The target is a ribosome-associated protein from Desulfovibrionaceae. The site is a mostly helical surface where charged side chains surround a few hydrophobic ones, and the binder is a nanobody of 122 residues.

Target: MRYDDDDFDPTIKSRSQVKREMHALQKLGERLVSLSPARLKKLGLSDDLYEAVLLAARITDNEGRRRQIQYLGRLMRETDTAAVEALFTEVDEAKALDAARFKRLERWRDGLIAGDAAILDEILAEFPDLDVQRARQLARTAAGEAKKGKPPRSSRELFRILRKHLEQSTCPAALDESGQCDDAASDDTETAS

Starting nanobody: QVQLQESGGGSVQAGGSLTLSCAASGYTFSNYTMGWFRQAPGKENEGVAAINGSLDSTTYADSVKGRFTISRDNAKDTVYLRMNSLKPEDTAIYYCASGKMFGISPELYDYWGQGTQVTVSS

This is the structural model for those sequences.
């Protein structure tokens, strides 16, 4: 059996395709509302779209905001969205990268606390300058803190040490003429909450 | 020396609005993720919102999505938290924080402010 699609003119979209595309455009417009004005200007949006986004950002009423987002979706339909889509792809990729780095740090910390030698080997392959004696002492103390129900101070310090190594390894200093990552010295606060 | 100073806290009735500010100094603000955290009495520190330094991307705790908006002004080295439709459960000390990785987990943050009290009465 064949649907209307079998008499398909490739320029004609089904009713379902139109609804999906309109929903996607509304979502894209909604994301624009979260951008700073400086970022919005770099996208080269039409004056109508730019002003509509700024208005949506100021609306606090739920019904007014919903209606403005629907209007943004209609304006987006008449716009080349490639630059907007490219920006949000970059944003989403950066978010995913940081989420993955956080999960790696959790796995490394938990593995060290569990005494997993394969985890230690993995860390040392990436950070050969890790202070292994300190890491092992923190891991042992963290296991004891967990058993006794004490605050997880050693676990947090172990996470912080690993995080600092990872942050240094991702610094683009090799291509930066300044030769600096913008670190605000080594003054650490243990009890930040 | 890195310093973060929160302001804008206070008391408000449920359904009201407040905007918190955090002025930063002693480092290159535009390269850092800024976050807002809160701690209610007897509870753990909870991430509220974060904004990436380079891409202005944001993330929010589910409990505040659609009500709170984080923003930053790199020319003023200041991050903001606009809080609308406030509820009594939003009552807490709110902390500004700064770190290099993006997220709302407190373990990602190196520098912390002193906190500002927000009280929402029913």

Numbering runs sequentially along each chain, without an antibody scheme. Every structure and binding effect here comes from computation, not measurement.

At the start, the binder's CDR2 loop lies by target E90, V91 and K95, while CDR3 reaches across target F102, F159 and R163. Each step makes one change to the incumbent, the best design so far.

## Step 1: L108N

What happens when a CDR3 leucine becomes a polar asparagine?

Result: By the model, the variant is far less likely to bind. Binder L108 rests against target F102, whereas with asparagine no reliable pose emerges. An amide is probably a poor partner for that aromatic ring.

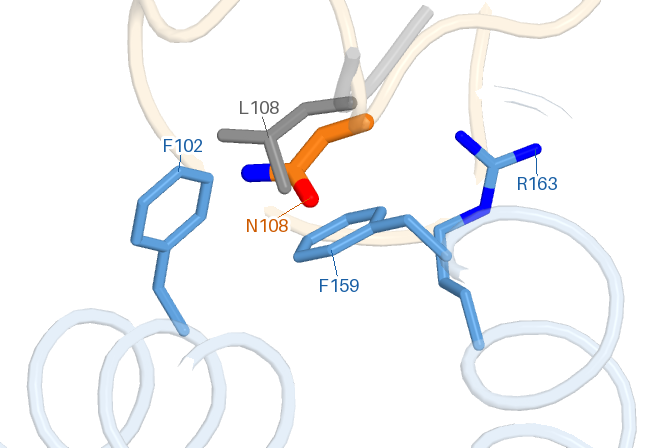
L108N near target F102, F159 and R163, with the old side chain gray, the new one orange and target residues blue. Dashes in these pictures mark polar contacts in a single prediction; the text counts only contacts that most of the models share.

## Step 2: M101W

How does tryptophan fare in place of CDR3's methionine?

Result: Predicted binding becomes less likely. Binder M101 lies against target R101, L105 and R163. Tryptophan trades L105 for L166 and E167, hydrogen bonding to the latter. The pose shifts, and binder L108 reaches target F159, but binder D56 loses its hydrogen bond to target S36. Flexible methionine may fit better than a rigid ring.

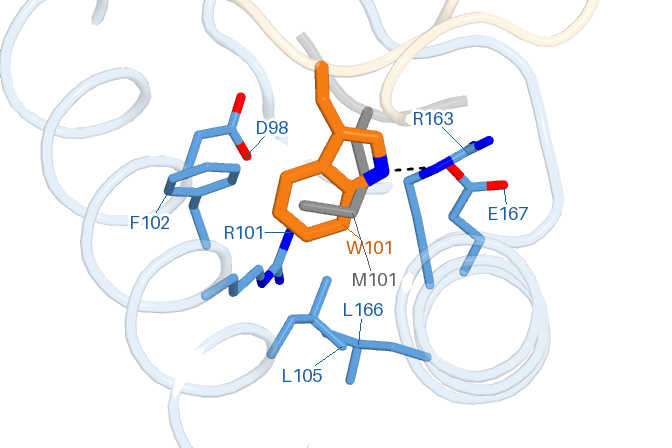
M101W with target R101, L105, R163, L166 and E167.

## Step 3: T58Y

What does a tyrosine do at this CDR2 position?

Result: The model finds this design less likely to bind. Binder T58 makes a backbone hydrogen bond with target K95; tyrosine instead touches target S34 in a shifted pose. Binder L108 again gains target F159, which apparently does not make up for the lost bond.

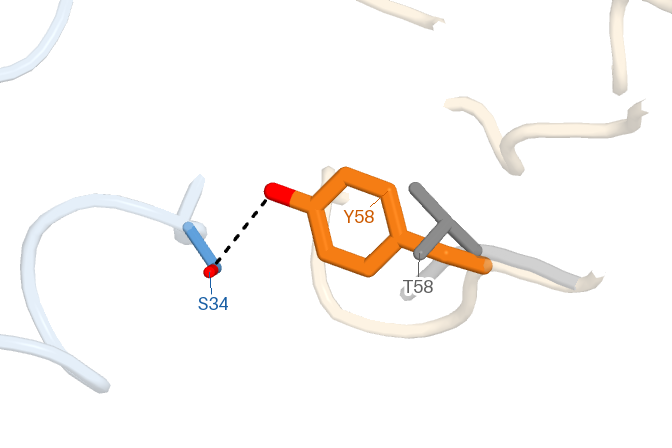
T58Y beside target S34, with the old binder overlaid on the new pose.

## Step 4: D110Y

What if a CDR3 aspartate gives way to an uncharged aromatic?

Result: The modelled chance of binding drops sharply. Binder D110 forms salt bridges with target R163 and K164, despite the like charge of E167 nearby. Tyrosine cannot form them, and the model cannot place the variant with confidence.

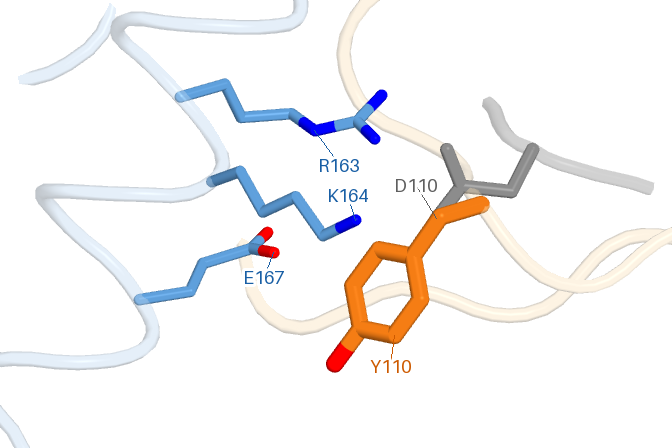
D110Y with target R163, K164 and E167.

## Step 5: L108Y

Back at CDR3 position 108, how does tyrosine compare with leucine?

Result: Binding is far less likely, by the model. Leucine's contact with target F102 gives way to an uncertain pose. Taken with asparagine, this suggests the spot needs a nonpolar side chain of about leucine's size.

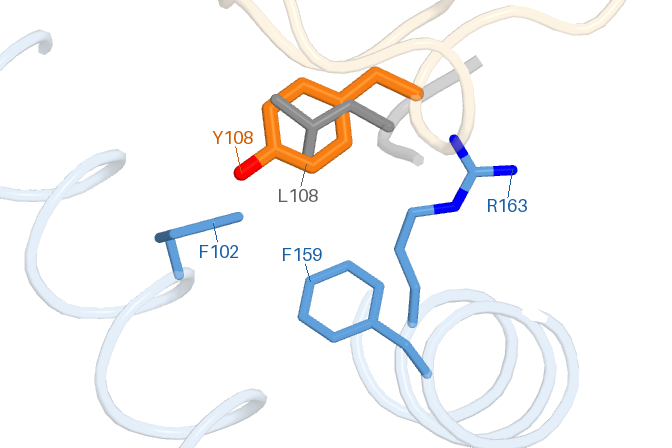
L108Y near target F102, F159 and R163.

## Step 6: E107I

What follows when a CDR3 glutamate becomes a hydrophobic isoleucine?

Result: The model rates this variant more likely to bind, and it becomes the incumbent. Binder E107 has a salt bridge with target R109, touches F159 and makes a backbone hydrogen bond with R163. Isoleucine gives up the bridge, keeps the rest and adds target F102 and R156. Binder M101 also gains target E167, and binder L108 gains F159. Covering this aromatic patch seems worth more than the charge pair.

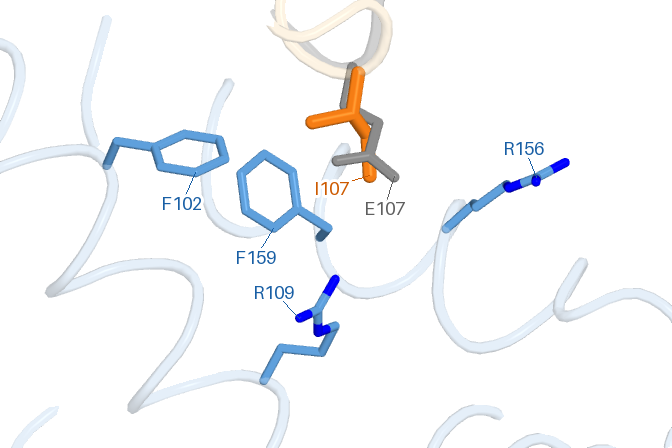
E107I among target F102, R109, R156 and F159.

## Step 7: D110E

With I107 in place, what does lengthening the CDR3 aspartate by one carbon do?

Result: It makes binding much less likely in the model. The nanobody takes a different pose, where glutamate only grazes target R39 and the salt bridges to R163 and K164 are gone. Since the charge is unchanged, aspartate's shorter reach probably matters too.

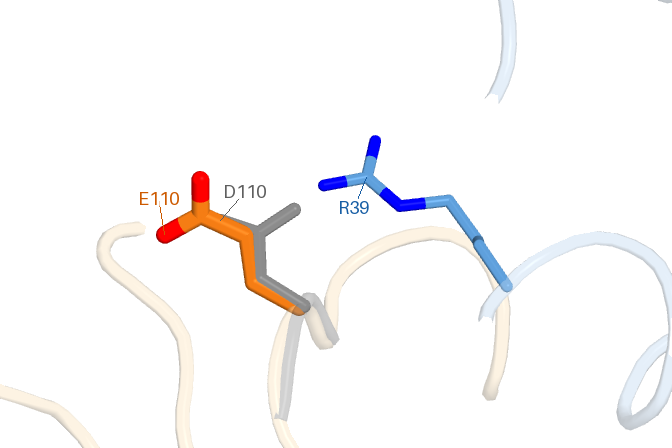
D110E near target R39, with the old binder overlaid on the new pose.

## Step 8: F29S

What comes of shrinking a CDR1 phenylalanine to serine?

Result: The predicted likelihood of binding falls steeply. Neither side chain holds a steady target contact, yet the pose shifts and binder L55 leaves target V91. Contacts explain little here; phenylalanine may support the loops from within the nanobody.

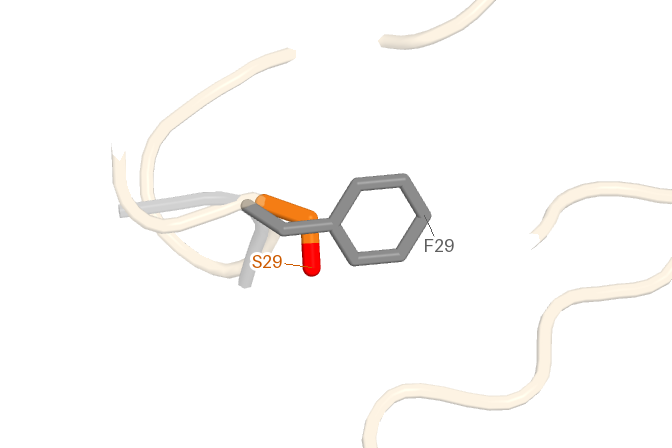
F29S with the old binder overlaid on the new pose and no target residue close enough to draw.

## Step 9: L55K

How does a positive lysine do in place of CDR2's leucine?

Result: This design is far less likely to bind, according to the model. Binder L55 sits against target E90 and V91, while the lysine variant has no dependable pose. Lysine could in principle pair with E90, but nonpolar contact with V91 appears to count for more.

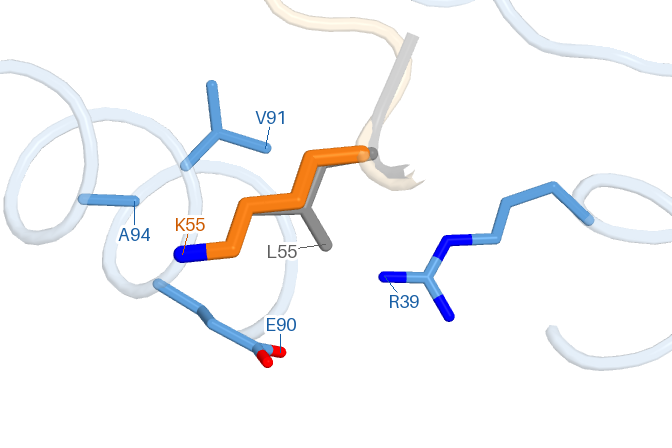
L55K overlaid on the earlier design's pose, with target R39, E90, V91 and A94.

## Step 10: S57Y

What happens when a small CDR2 serine grows into tyrosine?

Result: By the model, binding is more likely, so Y57 joins I107 in the incumbent. Serine touches only target V91. Tyrosine extends along the helix to A94 and K95 and hydrogen bonds with D98, although binder I107 loses target F102. A broad ring with a polar tip plausibly suits this mixed surface.

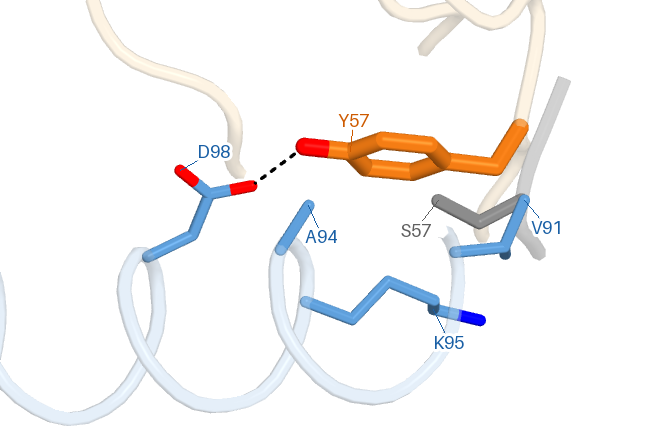
S57Y with target V91, A94, K95 and D98.

## Step 11: Y27W

Does a larger aromatic in CDR1 matter?

Result: The model sees about the same chance of binding, and the incumbent stays. Neither ring touches the target steadily. Binder D56 gains contact with target S36, and binder framework residue R82 hydrogen bonds to the backbone of target A57, without evident benefit.

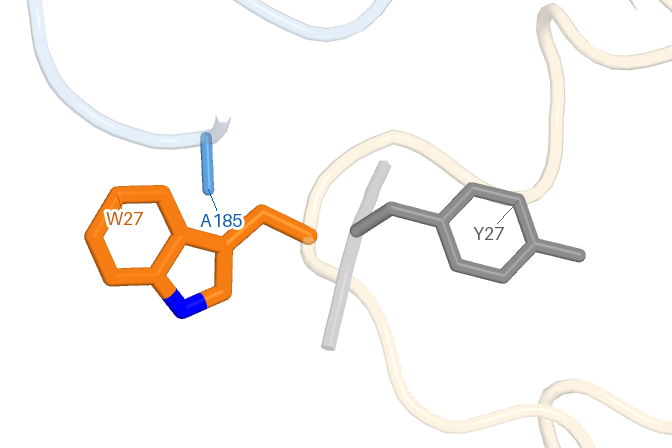
Y27W near target A185, with the old binder overlaid on the new pose.

## Step 12: Y57R

How does arginine compare with the new CDR2 tyrosine?

Result: Arginine leaves the design far less likely to bind, by the model. Tyrosine's contacts along target V91 to D98 are replaced by no trustworthy pose. Even serine does better here, so the positive charge may be unwelcome beside target K95, despite nearby D98.

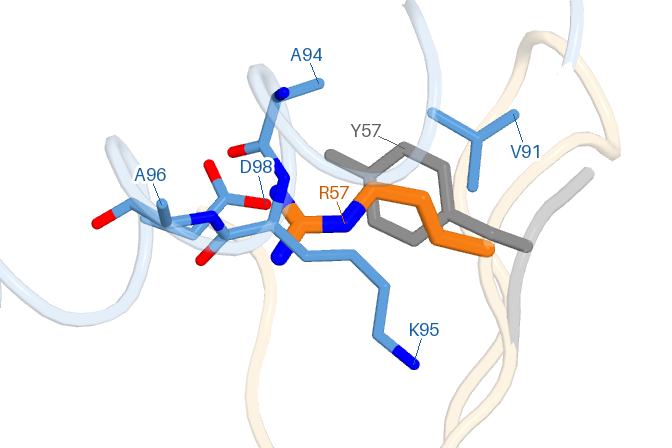
Y57R overlaid on the earlier design's pose, with target V91, A94, K95 and D98.

## Step 13: G26I

What if a CDR1 glycine acquires a branched side chain?

Result: Predicted binding is essentially unchanged, and the change is not kept. Neither residue makes lasting contact, so the added hydrophobic surface seems to have no partner.

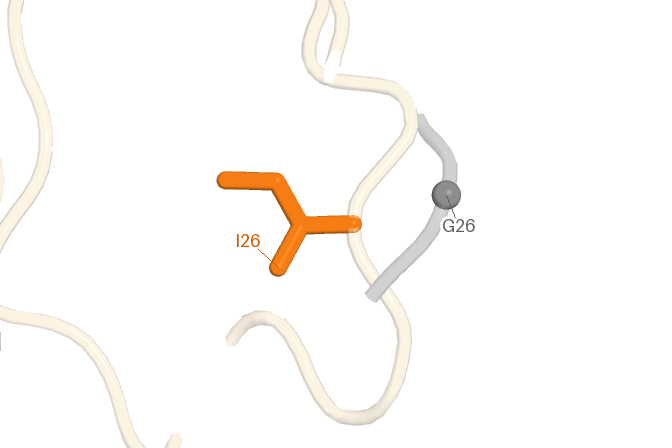
G26I with the old binder overlaid on the new pose and no target residue near enough to show.

## Step 14: T28R

What does a long, positive side chain do in place of this CDR1 threonine?

Result: The variant is about as likely to bind as the incumbent, by the model, and is set aside. Threonine has no steady contact, while arginine forms a salt bridge with target D187. That acidic tail may be too mobile and exposed for the pair to add much.

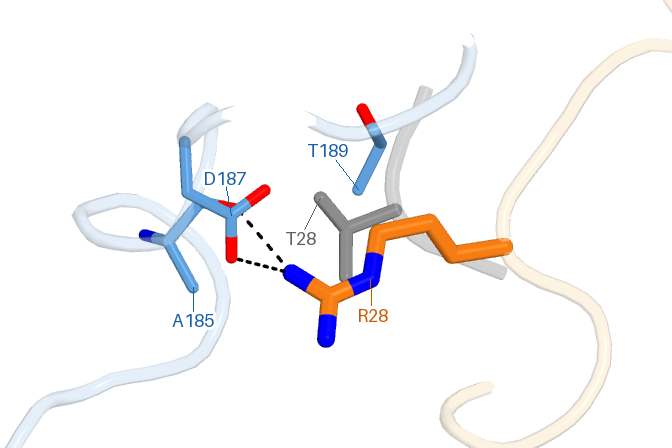
T28R with target A185, D187 and T189.

## Step 15: K100R

What changes when a CDR3 lysine becomes arginine?

Result: The modelled likelihood of binding hardly moves, so lysine stays. Both touch target E167, and arginine adds a salt bridge to D183 in a shifted pose. Again, pairing with the tail brings no apparent gain.

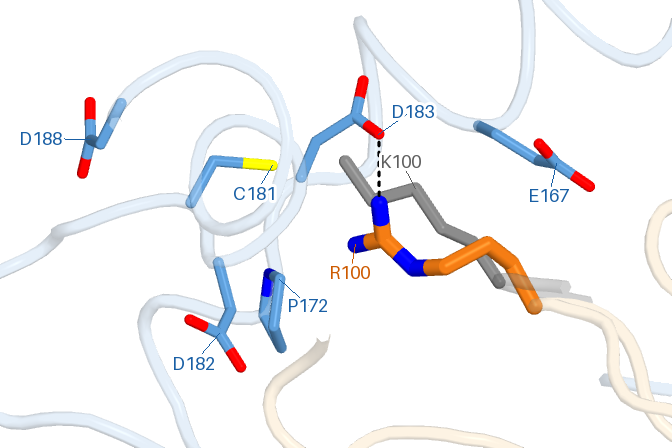
K100R with target E167, D182 and D183.

## Step 16: Y32T

How does the design respond when a CDR1 tyrosine shrinks to threonine?

Result: The model rates the two about equally, and the incumbent stands. Tyrosine only brushes target S186; threonine has no steady contact, and the pose shifts. The ring probably contributes little.

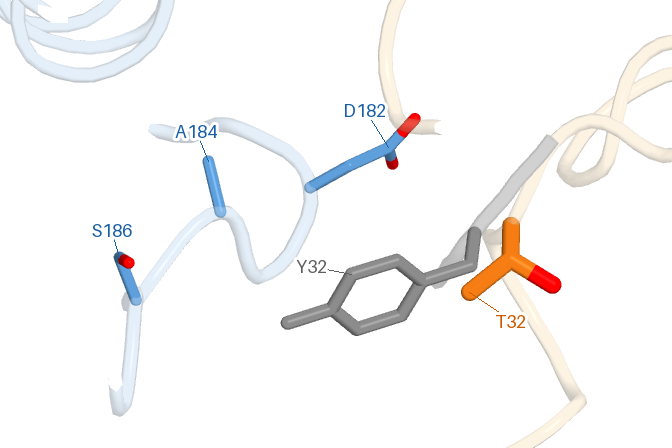
Y32T near target D182, A184 and S186.

## Step 17: N31F

What does phenylalanine do in place of a CDR1 asparagine?

Result: Binding remains about as likely in the model, and the change is dropped. Asparagine has no consistent partner, whereas phenylalanine meets target L175. This hydrophobic contact may be too peripheral to matter.

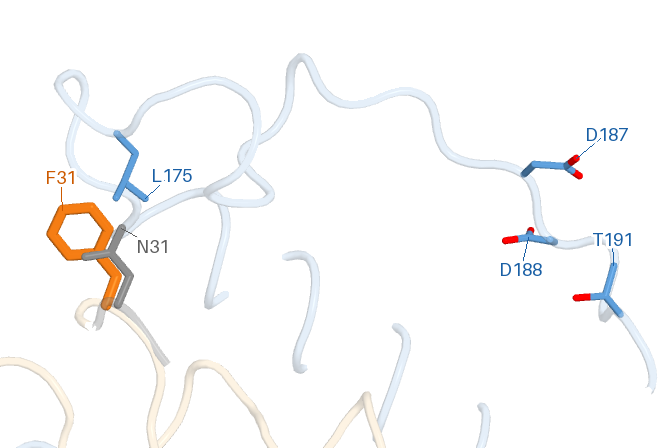
N31F with target L175, D187, D188 and T191.

## What this target wants

The best design carries S57Y+E107I. By the model, it is far more likely to bind than the start, and its interface is confidently predicted.

Final nanobody: QVQLQESGGGSVQAGGSLTLSCAASGYTFSNYTMGWFRQAPGKENEGVAAINGSLDYTTYADSVKGRFTISRDNAKDTVYLRMNSLKPEDTAIYYCASGKMFGISPILYDYWGQGTQVTVSS

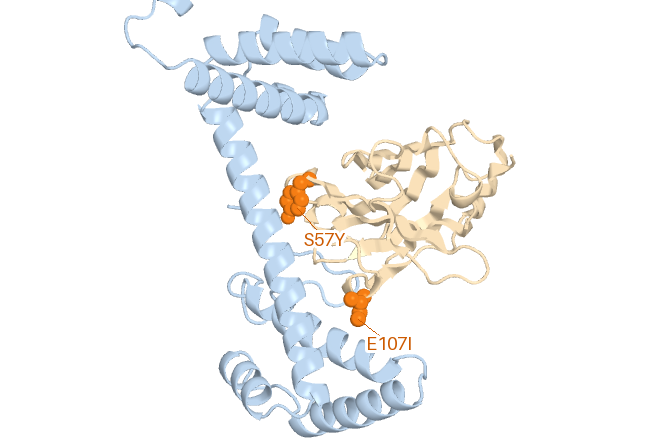
The final complex, with the target pale blue, the binder pale orange and the changed side chains as orange spheres.

In CDR3, the predictions favor aliphatic side chains: I107 against target R156 and F159, L108 against target F102 and F159, and a flexible M101 against target R101, L105, R163 and E167. Beside them, binder position 110 needs the short, negative aspartate to pair with target R163 and K164.

In CDR2, they favor leucine at 55 against target E90 and V91, and tyrosine at 57 lying along the helix and hydrogen bonding to target D98. Binder S54 and T58 add backbone hydrogen bonds with target R39 and K95, respectively.

The predictions argue against positive charge at binder positions 55 and 57, bulky rings at 58, 101, 108 and 110, asparagine at 108 and even glutamate at 110. They favor keeping binder F29 despite its lack of steady contact. The other CDR1 positions tried tolerate change, but reaching for the target's acidic tail earns no predicted gain.